# Fitting a minibinder to an acidic, loop-rich site

A surface that mixes carboxylates with exposed hydrophobic side chains poses a chemical problem: a binder has to cover the greasy parts without stripping water from charges it cannot pair. This site, formed mostly by loops, belonged to a 4Fe-4S ferredoxin-type domain-containing protein from Chloroflexota. All structures and outcomes here came from computation, not from experiment.

Target sequence: MEISGQRLMSENNGVFIRVDIEESLNEDTELCKLLVESCPVDIFALGDADELTTVAENLDECTLCDICTDAAPGQVQIVKLYRE

Starting 68-residue minibinder: SAKEFLKIADDIIASQKSPDRAMFIIVNSYRAELIKSGLSKKERRKQMRKLMLKVVPKIKLKFRKNNQ

Backbone model:
């Protein structure tokens, strides 16, 4: 398995959503912590360098609640794959 | 059971005018059922994935805009 960008594509895609994170969000550590704390199904985590990442196995339990997109408008987007 | 819930999901898809509304109801209804049945979080994630693999194509088929 490649450690590079192919894993990132895999990790952000669930069956019905994709999580898009603006890179600039990692400059706002408090918002990243809020996102980790706020998701009811624990989709977000801090990586080894405190960057915001997704927990791939939790993507498919997304409740479509909009907590994360409301907390970080324009910086976190939940792409609905069932619309395409 | 997942098979029985798929029949409910078909009814939800047929009755809703928005893919967003249909998916929201399906996801949260099935999740609630799985929690009531006592599944661990890990088992619930697996069951949600299995259902969504079947539901997503049905949603896309009903709500697909002409693109060919």
């Amino acid at each position: 398995m490649e450690i590079s960008g192919q894993r990132l594509m895999s990790e952000n895609n669930g069956v019905f959503i994709r999580v898009d994170i603006e890179e600039s969000l990692n400059e706002d550590t408090e918002l990243c912590k809020l996102l980790v704390e706020s998701c009811p199904v624990d989709i977000f985590a801090l990586g080894d360098a405190d960057e915001l990442t997704t927990v791939a196995e939790n993507l498919d339990e997304c409740t479509l609640c909009d907590i994360c997109t409301d907390a970080a408008p324009g910086q976190v987007q939940i792409v609905k794959l069932y619309r395409e | 059971s997942a098979k029985e819930f798929l029949k409910i999901a078909d009814d939800i898809i047929a009755s809703q005018k928005s893919p967003d509304r249909a998916m929201f109801i399906i996801v949260n209804s099935y999740r609630a059922e799985l929690i009531k049945s006592g599944l661990s979080k890990k088992e619930r994630r697996k069951q949600m994935r299995k259902l969504m693999l079947k539901v997503v194509p049905k949603i896309k088929l009903k709500f697909r805009k002409n693109n060919q």

The binder met the site with its second and third helices. Residues below are the binder's unless marked as the target's.

## 1. Phenylalanine 24 to arginine

Phe24 rested against target Leu64 in the starting design, the initial running best. With arginine there, predicted binding was essentially unchanged. Arg24 kept that contact, hydrogen-bonded to the same leucine's backbone and paired with target Asp66. The cost of desolvating these groups may have cancelled the gain, and the mutation was not kept.

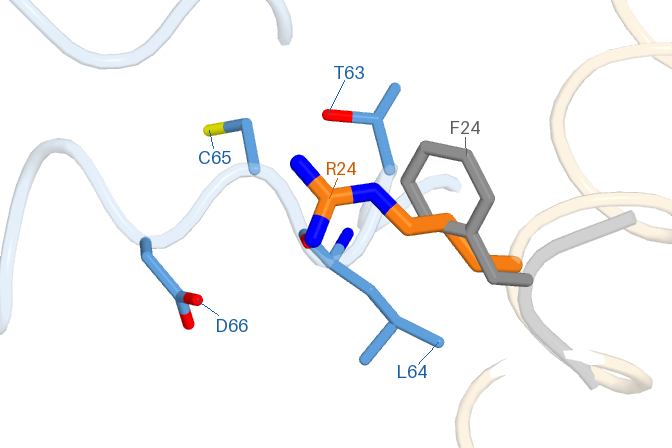
Phenylalanine 24 (gray) to arginine (orange), with target Thr63, Leu64, Cys65 and Asp66 in blue. Here and below, any dashes link polar atoms that lie close in one sampled model; the text goes by what most predictions agree on, which may be fewer bonds.

## 2. Asparagine 28 to tyrosine

Asn28 hydrogen-bonded to the backbone of target Thr63. This candidate came out behind in the prediction. Tyr28 found no lasting contact, probably because its long ring could not place a donor where the short amide had.

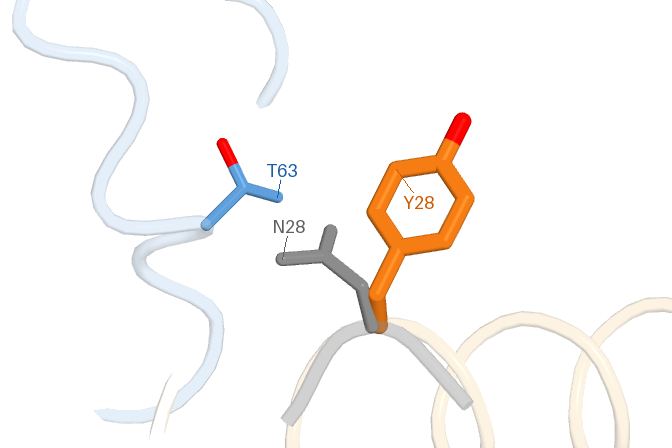
Asparagine 28 to tyrosine, beside target Thr63.

## 3. Arginine 31 to leucine, methionine 52 to serine

Arg31 formed a salt bridge with target Glu61, and Met52 lay on target Val15 and Phe16. The pair was predicted to be neutral and was not adopted. Both replacements touched the same partners, although the salt bridge vanished, as did one between Lys41 and target Asp42. New hydrogen bonds, from Lys41 to the backbone of target Val41 and between Asp20 and target Tyr82, may have compensated.

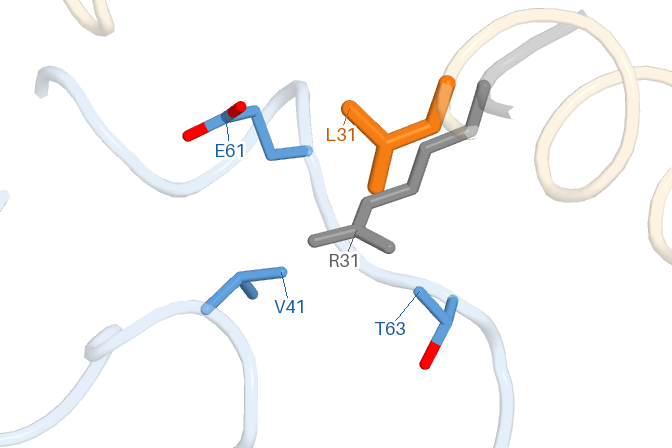
Arginine 31 to leucine, with target Val41, Glu61 and Thr63.

## 4. Arginine 31 to tryptophan, lysine 60 to arginine

Arg31 paired with target Glu61, while Lys60 leaned on target Tyr82. Computed binding went down. Trp31 lay against the glutamate, and Arg60 reached target Tyr82 and Glu84. Arg44 lost its hold on target Glu61, although Arg45 gained a bridge to it. The bulky indole may have disturbed this charged cluster, but neither mutation was tested alone.

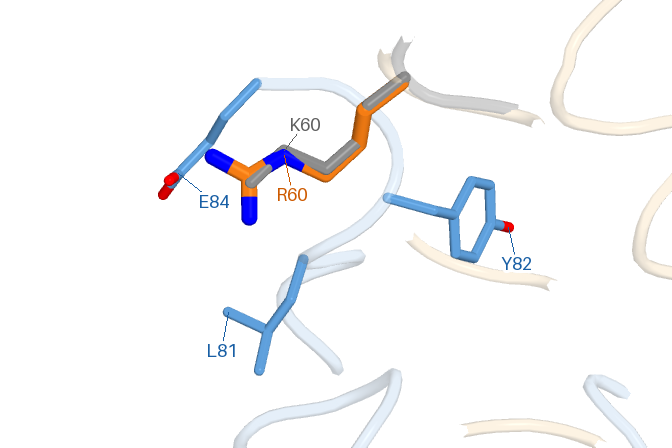
Lysine 60 to arginine, with target Leu81, Tyr82 and Glu84.

## 5. Isoleucine 59 to arginine

Ile59 sat against target Tyr82. The modelled interaction got much weaker. Arg59 made no stable contact, suggesting that the aromatic ring was better served by a compact hydrocarbon than by a flexible, water-seeking charge.

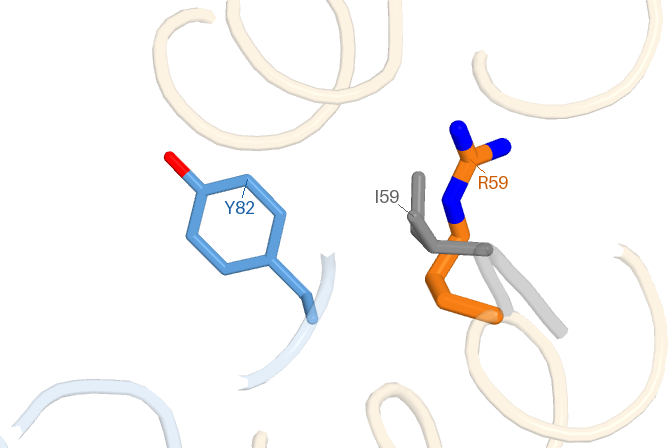
Isoleucine 59 to arginine, beside target Tyr82.

## 6. Tyrosine 30 to leucine

Tyr30 had no persistent contact with the target. Predicted binding was improved, and this candidate became the running best. Leu30 also stayed off the target, but Val27, a helical turn away, now touched target Thr63 and Leu64, while Met23 left the latter. The effect was presumably indirect, perhaps a change in how the second helix settled.

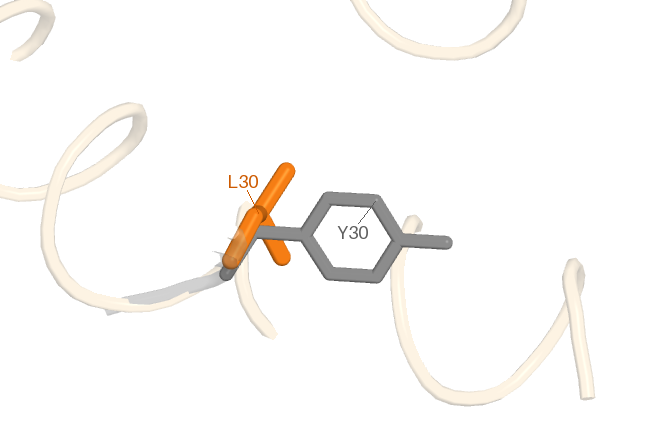
Tyrosine 30 to leucine, with no target residue near enough to draw.

## 7. Arginine 44 to alanine

Arg44 lay along target Glu61 and formed a salt bridge with it. Against the new running best, the mutation was predicted to be deleterious. Ala44 no longer reached the target, and Val27 lost its recent contacts. Removing a positive partner from this acidic stretch was the likely cost.

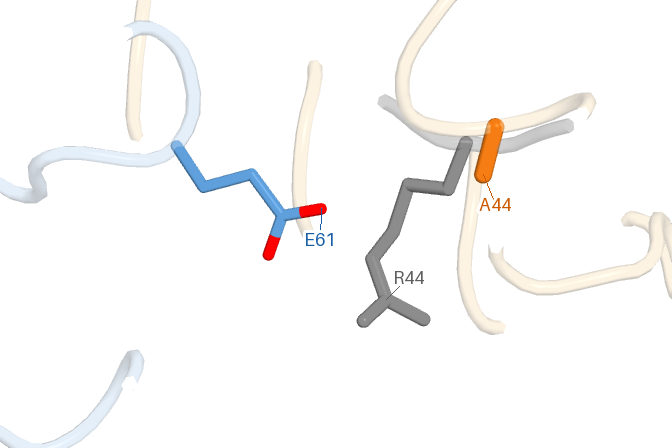
Arginine 44 to alanine, beside target Glu61.

## 8. Arginine 45 to tyrosine, leucine 53 to methionine

Arg45 contacted target Glu57, Asn58 and Glu61, hydrogen-bonding to the asparagine, and Leu53 touched target Val15. Predicted binding was reduced. Met53 kept the valine contact, whereas Tyr45 lay on target Glu57 and Asp60, and Val27 came off target Thr63 and Leu64. The ring seemed the likelier cause, though this pair could not establish that.

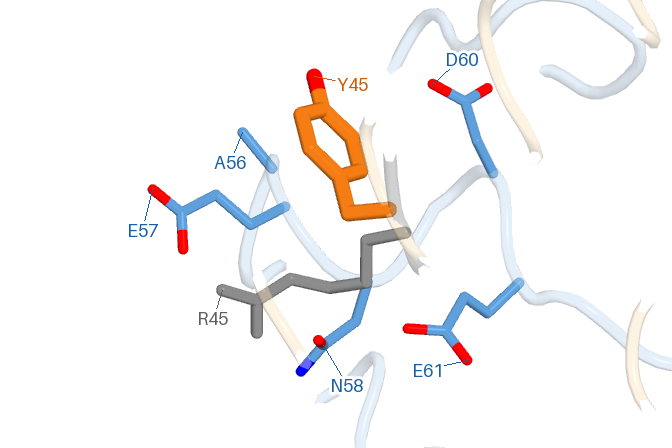
Arginine 45 to tyrosine, with target Glu57, Asn58, Asp60 and Glu61.

## 9. Arginine 45 to phenylalanine

Here Arg45, with its contacts to target Glu57, Asn58 and Glu61, was replaced alone. The candidate came out far behind in the prediction. Phe45 took the same partners as the tyrosine had, and Val27 suffered the same losses. A rigid ring probably fitted poorly among these carboxylates, especially without a hydroxyl.

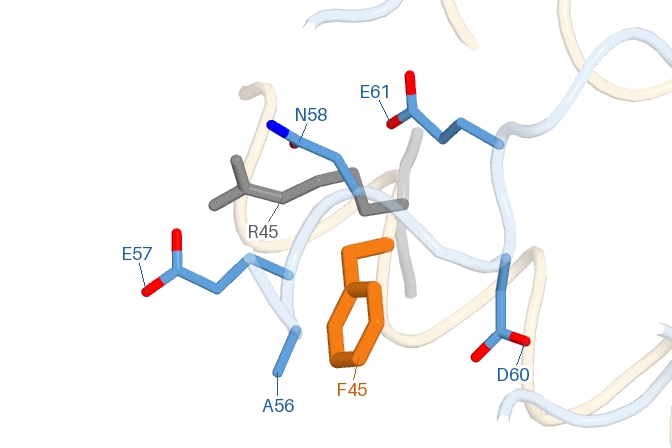
Arginine 45 to phenylalanine, with target Glu57, Asn58, Asp60 and Glu61.

## 10. Arginine 31 to asparagine, isoleucine 59 to valine

Arg31 bridged to target Glu61, and Ile59 met target Tyr82. The modelled interaction got weaker. Both shorter side chains only grazed their partners, and Arg44 lost target Glu61, which paired with Lys41 instead. Lost reach was a plausible reason, but its share at each position was unresolved.

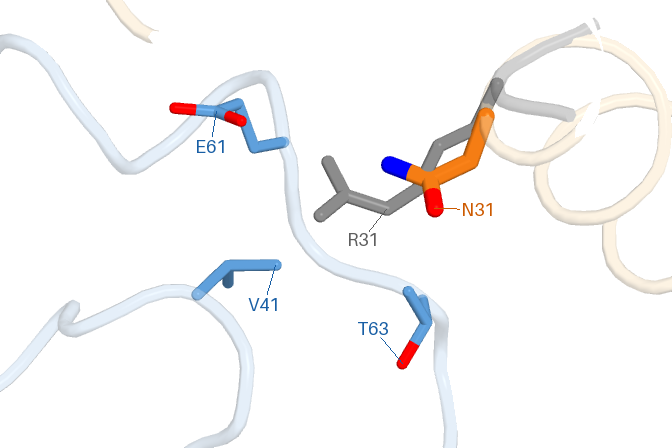
Arginine 31 to asparagine, with target Val41, Glu61 and Thr63.

## 11. Asparagine 28 to histidine, valine 56 to proline

Asn28 bonded to the backbone of target Thr63, and Val56 nestled against target Phe16 and Tyr82. Computed binding went down sharply. Both replacements preserved those contacts, which therefore did not explain the drop. Proline lacks a backbone amide hydrogen and may have distorted the third helix from within, consistent with Met52 leaving target Val15. A contribution from His28 could not be excluded.

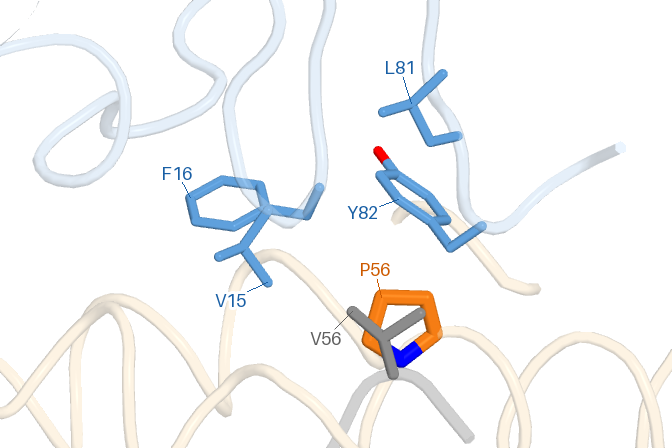
Valine 56 to proline, with target Val15, Phe16, Leu81 and Tyr82.

## 12. Methionine 48 to tyrosine, lysine 60 to tyrosine

Met48 only brushed target Asp60, while Lys60 rested on target Tyr82. Together the mutations were predicted to be strongly deleterious. Tyr48 reached target Phe16 and bonded to the backbone of target Asp60, and Tyr60 touched target Tyr82 and Glu84. However, Arg44 lost target Glu61 and Val27 lost target Leu64. The added bulk may have displaced interactions worth more than those it made.

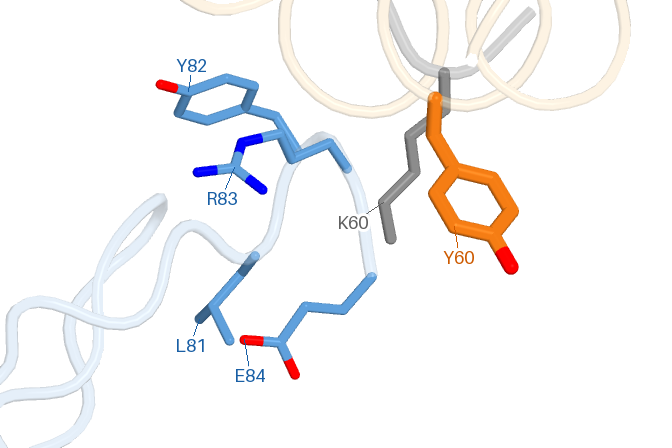
Lysine 60 to tyrosine, with target Leu81, Tyr82, Arg83 and Glu84.

## 13. Aspartate 20 to alanine, arginine 45 to proline

Asp20 formed a salt bridge with target Arg83, and Arg45 lay across target Glu57, Asn58 and Glu61. This candidate came out ahead in the prediction, so both mutations joined Leu30 in the running best.

Ala20 only skimmed target Tyr82 and Arg83. Pro45 kept the arginine's packing partners without its hydrogen bond, and Arg31 added packing against target Glu61. Proline is often tolerated near the start of a helix, where position 45 sat, and its compact ring may have fitted where aromatics had not. Neither mutation could be credited alone.

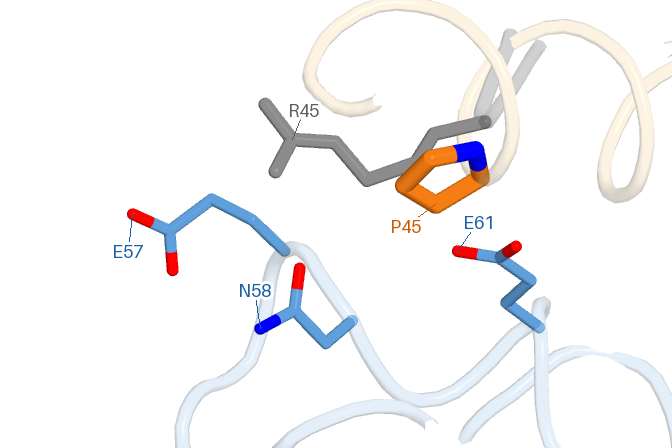
Arginine 45 to proline, with target Glu57, Asn58 and Glu61.

## 14. Arginine 49 to leucine

Arg49 lay against target Val15 and Asp60, forming a salt bridge with the latter. Predicted binding was greatly reduced. The binder could not be placed reliably, leaving no new contacts to interpret. Arginine probably suited this boundary by offering hydrocarbon to the valine and charge to the aspartate, whereas leucine supplied only hydrocarbon.

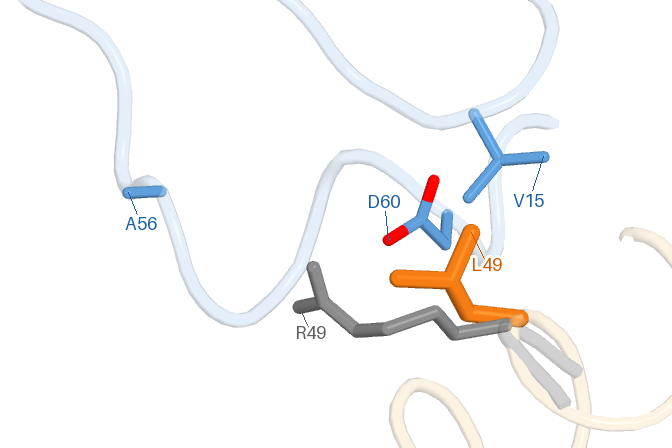
Arginine 49 to leucine, laid onto the earlier design's pose, with target Val15, Ala56 and Asp60.

## 15. Proline 45 to tyrosine

Pro45 fitted against target Glu57, Asn58 and Glu61. The modelled interaction became far weaker, and no trustworthy arrangement of the complex emerged. The structural cause remained uncertain, but the result agreed with the earlier aromatic mutations here.

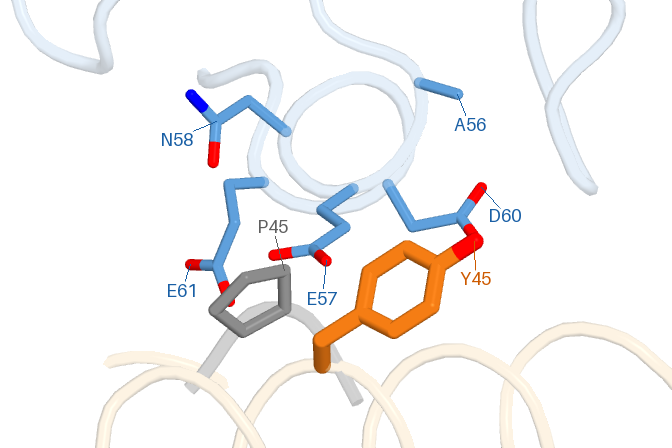
Proline 45 to tyrosine, with target Glu57, Asn58, Asp60 and Glu61.

## 16. Methionine 48 to phenylalanine, arginine 64 to isoleucine

Met48 lightly touched target Asp60 and Glu61, and Arg64 had no regular partner on the target. Computed binding went down steeply, and the binder's position was too uncertain to assign contacts. A ring at position 48 may again have crowded the acidic loop, although Ile64 could have affected the binder's own helix.

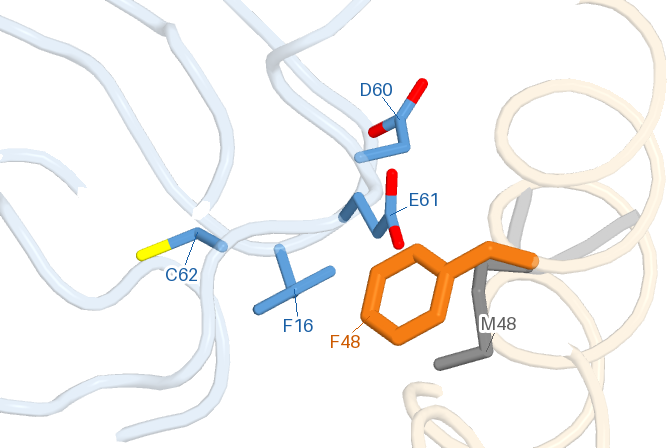
Methionine 48 to phenylalanine, laid onto the earlier design's pose, with target Phe16, Asp60, Glu61 and Cys62.

## What this target wants from a binder

Candidate 13 was the overall best, far ahead of the start in the prediction. It carried aspartate 20 to alanine, tyrosine 30 to leucine and arginine 45 to proline.

Final sequence: SAKEFLKIADDIIASQKSPARAMFIIVNSLRAELIKSGLSKKERPKQMRKLMLKVVPKIKLKFRKNNQ

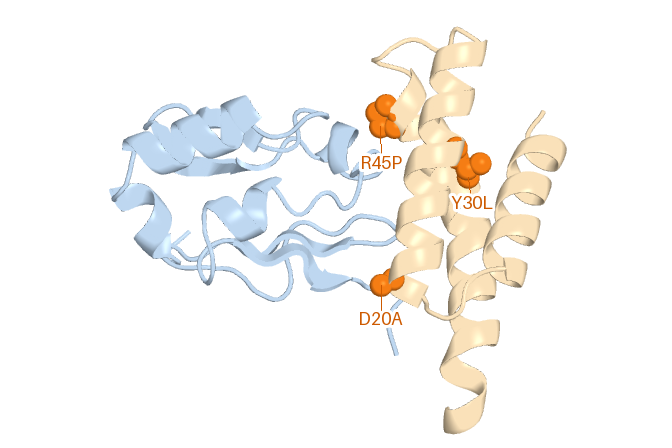
The final complex, with the target pale blue, the binder pale orange and the mutated side chains as orange spheres.

The predictions favored a largely hydrophobic face over target Val15, Phe16, Leu64 and Tyr82. In the confidently modelled final complex, Met23, Phe24, Val27, Met52, Leu53, Val56 and Ile59 supplied it, helped by Lys60. Beside it, they favored a short donor at 28 for the backbone of target Thr63, and arginines at 44 and 49 for target Glu61 and Asp60. The salt bridges from Arg31 and Lys41 looked more negotiable, and position 24 tolerated arginine. Leucine was preferred to tyrosine at 30, and proline at 45 was favored together with alanine at 20.

The predictions disfavored aromatics at 45, tyrosine at 28, arginine at 59 and removal of the charge at 44 or 49. On the weaker evidence of paired mutations, they also argued against aromatics at 48 and proline at 56. Overall, they favored side chains that fitted the existing packing and charge pairs over larger ones that merely added contacts.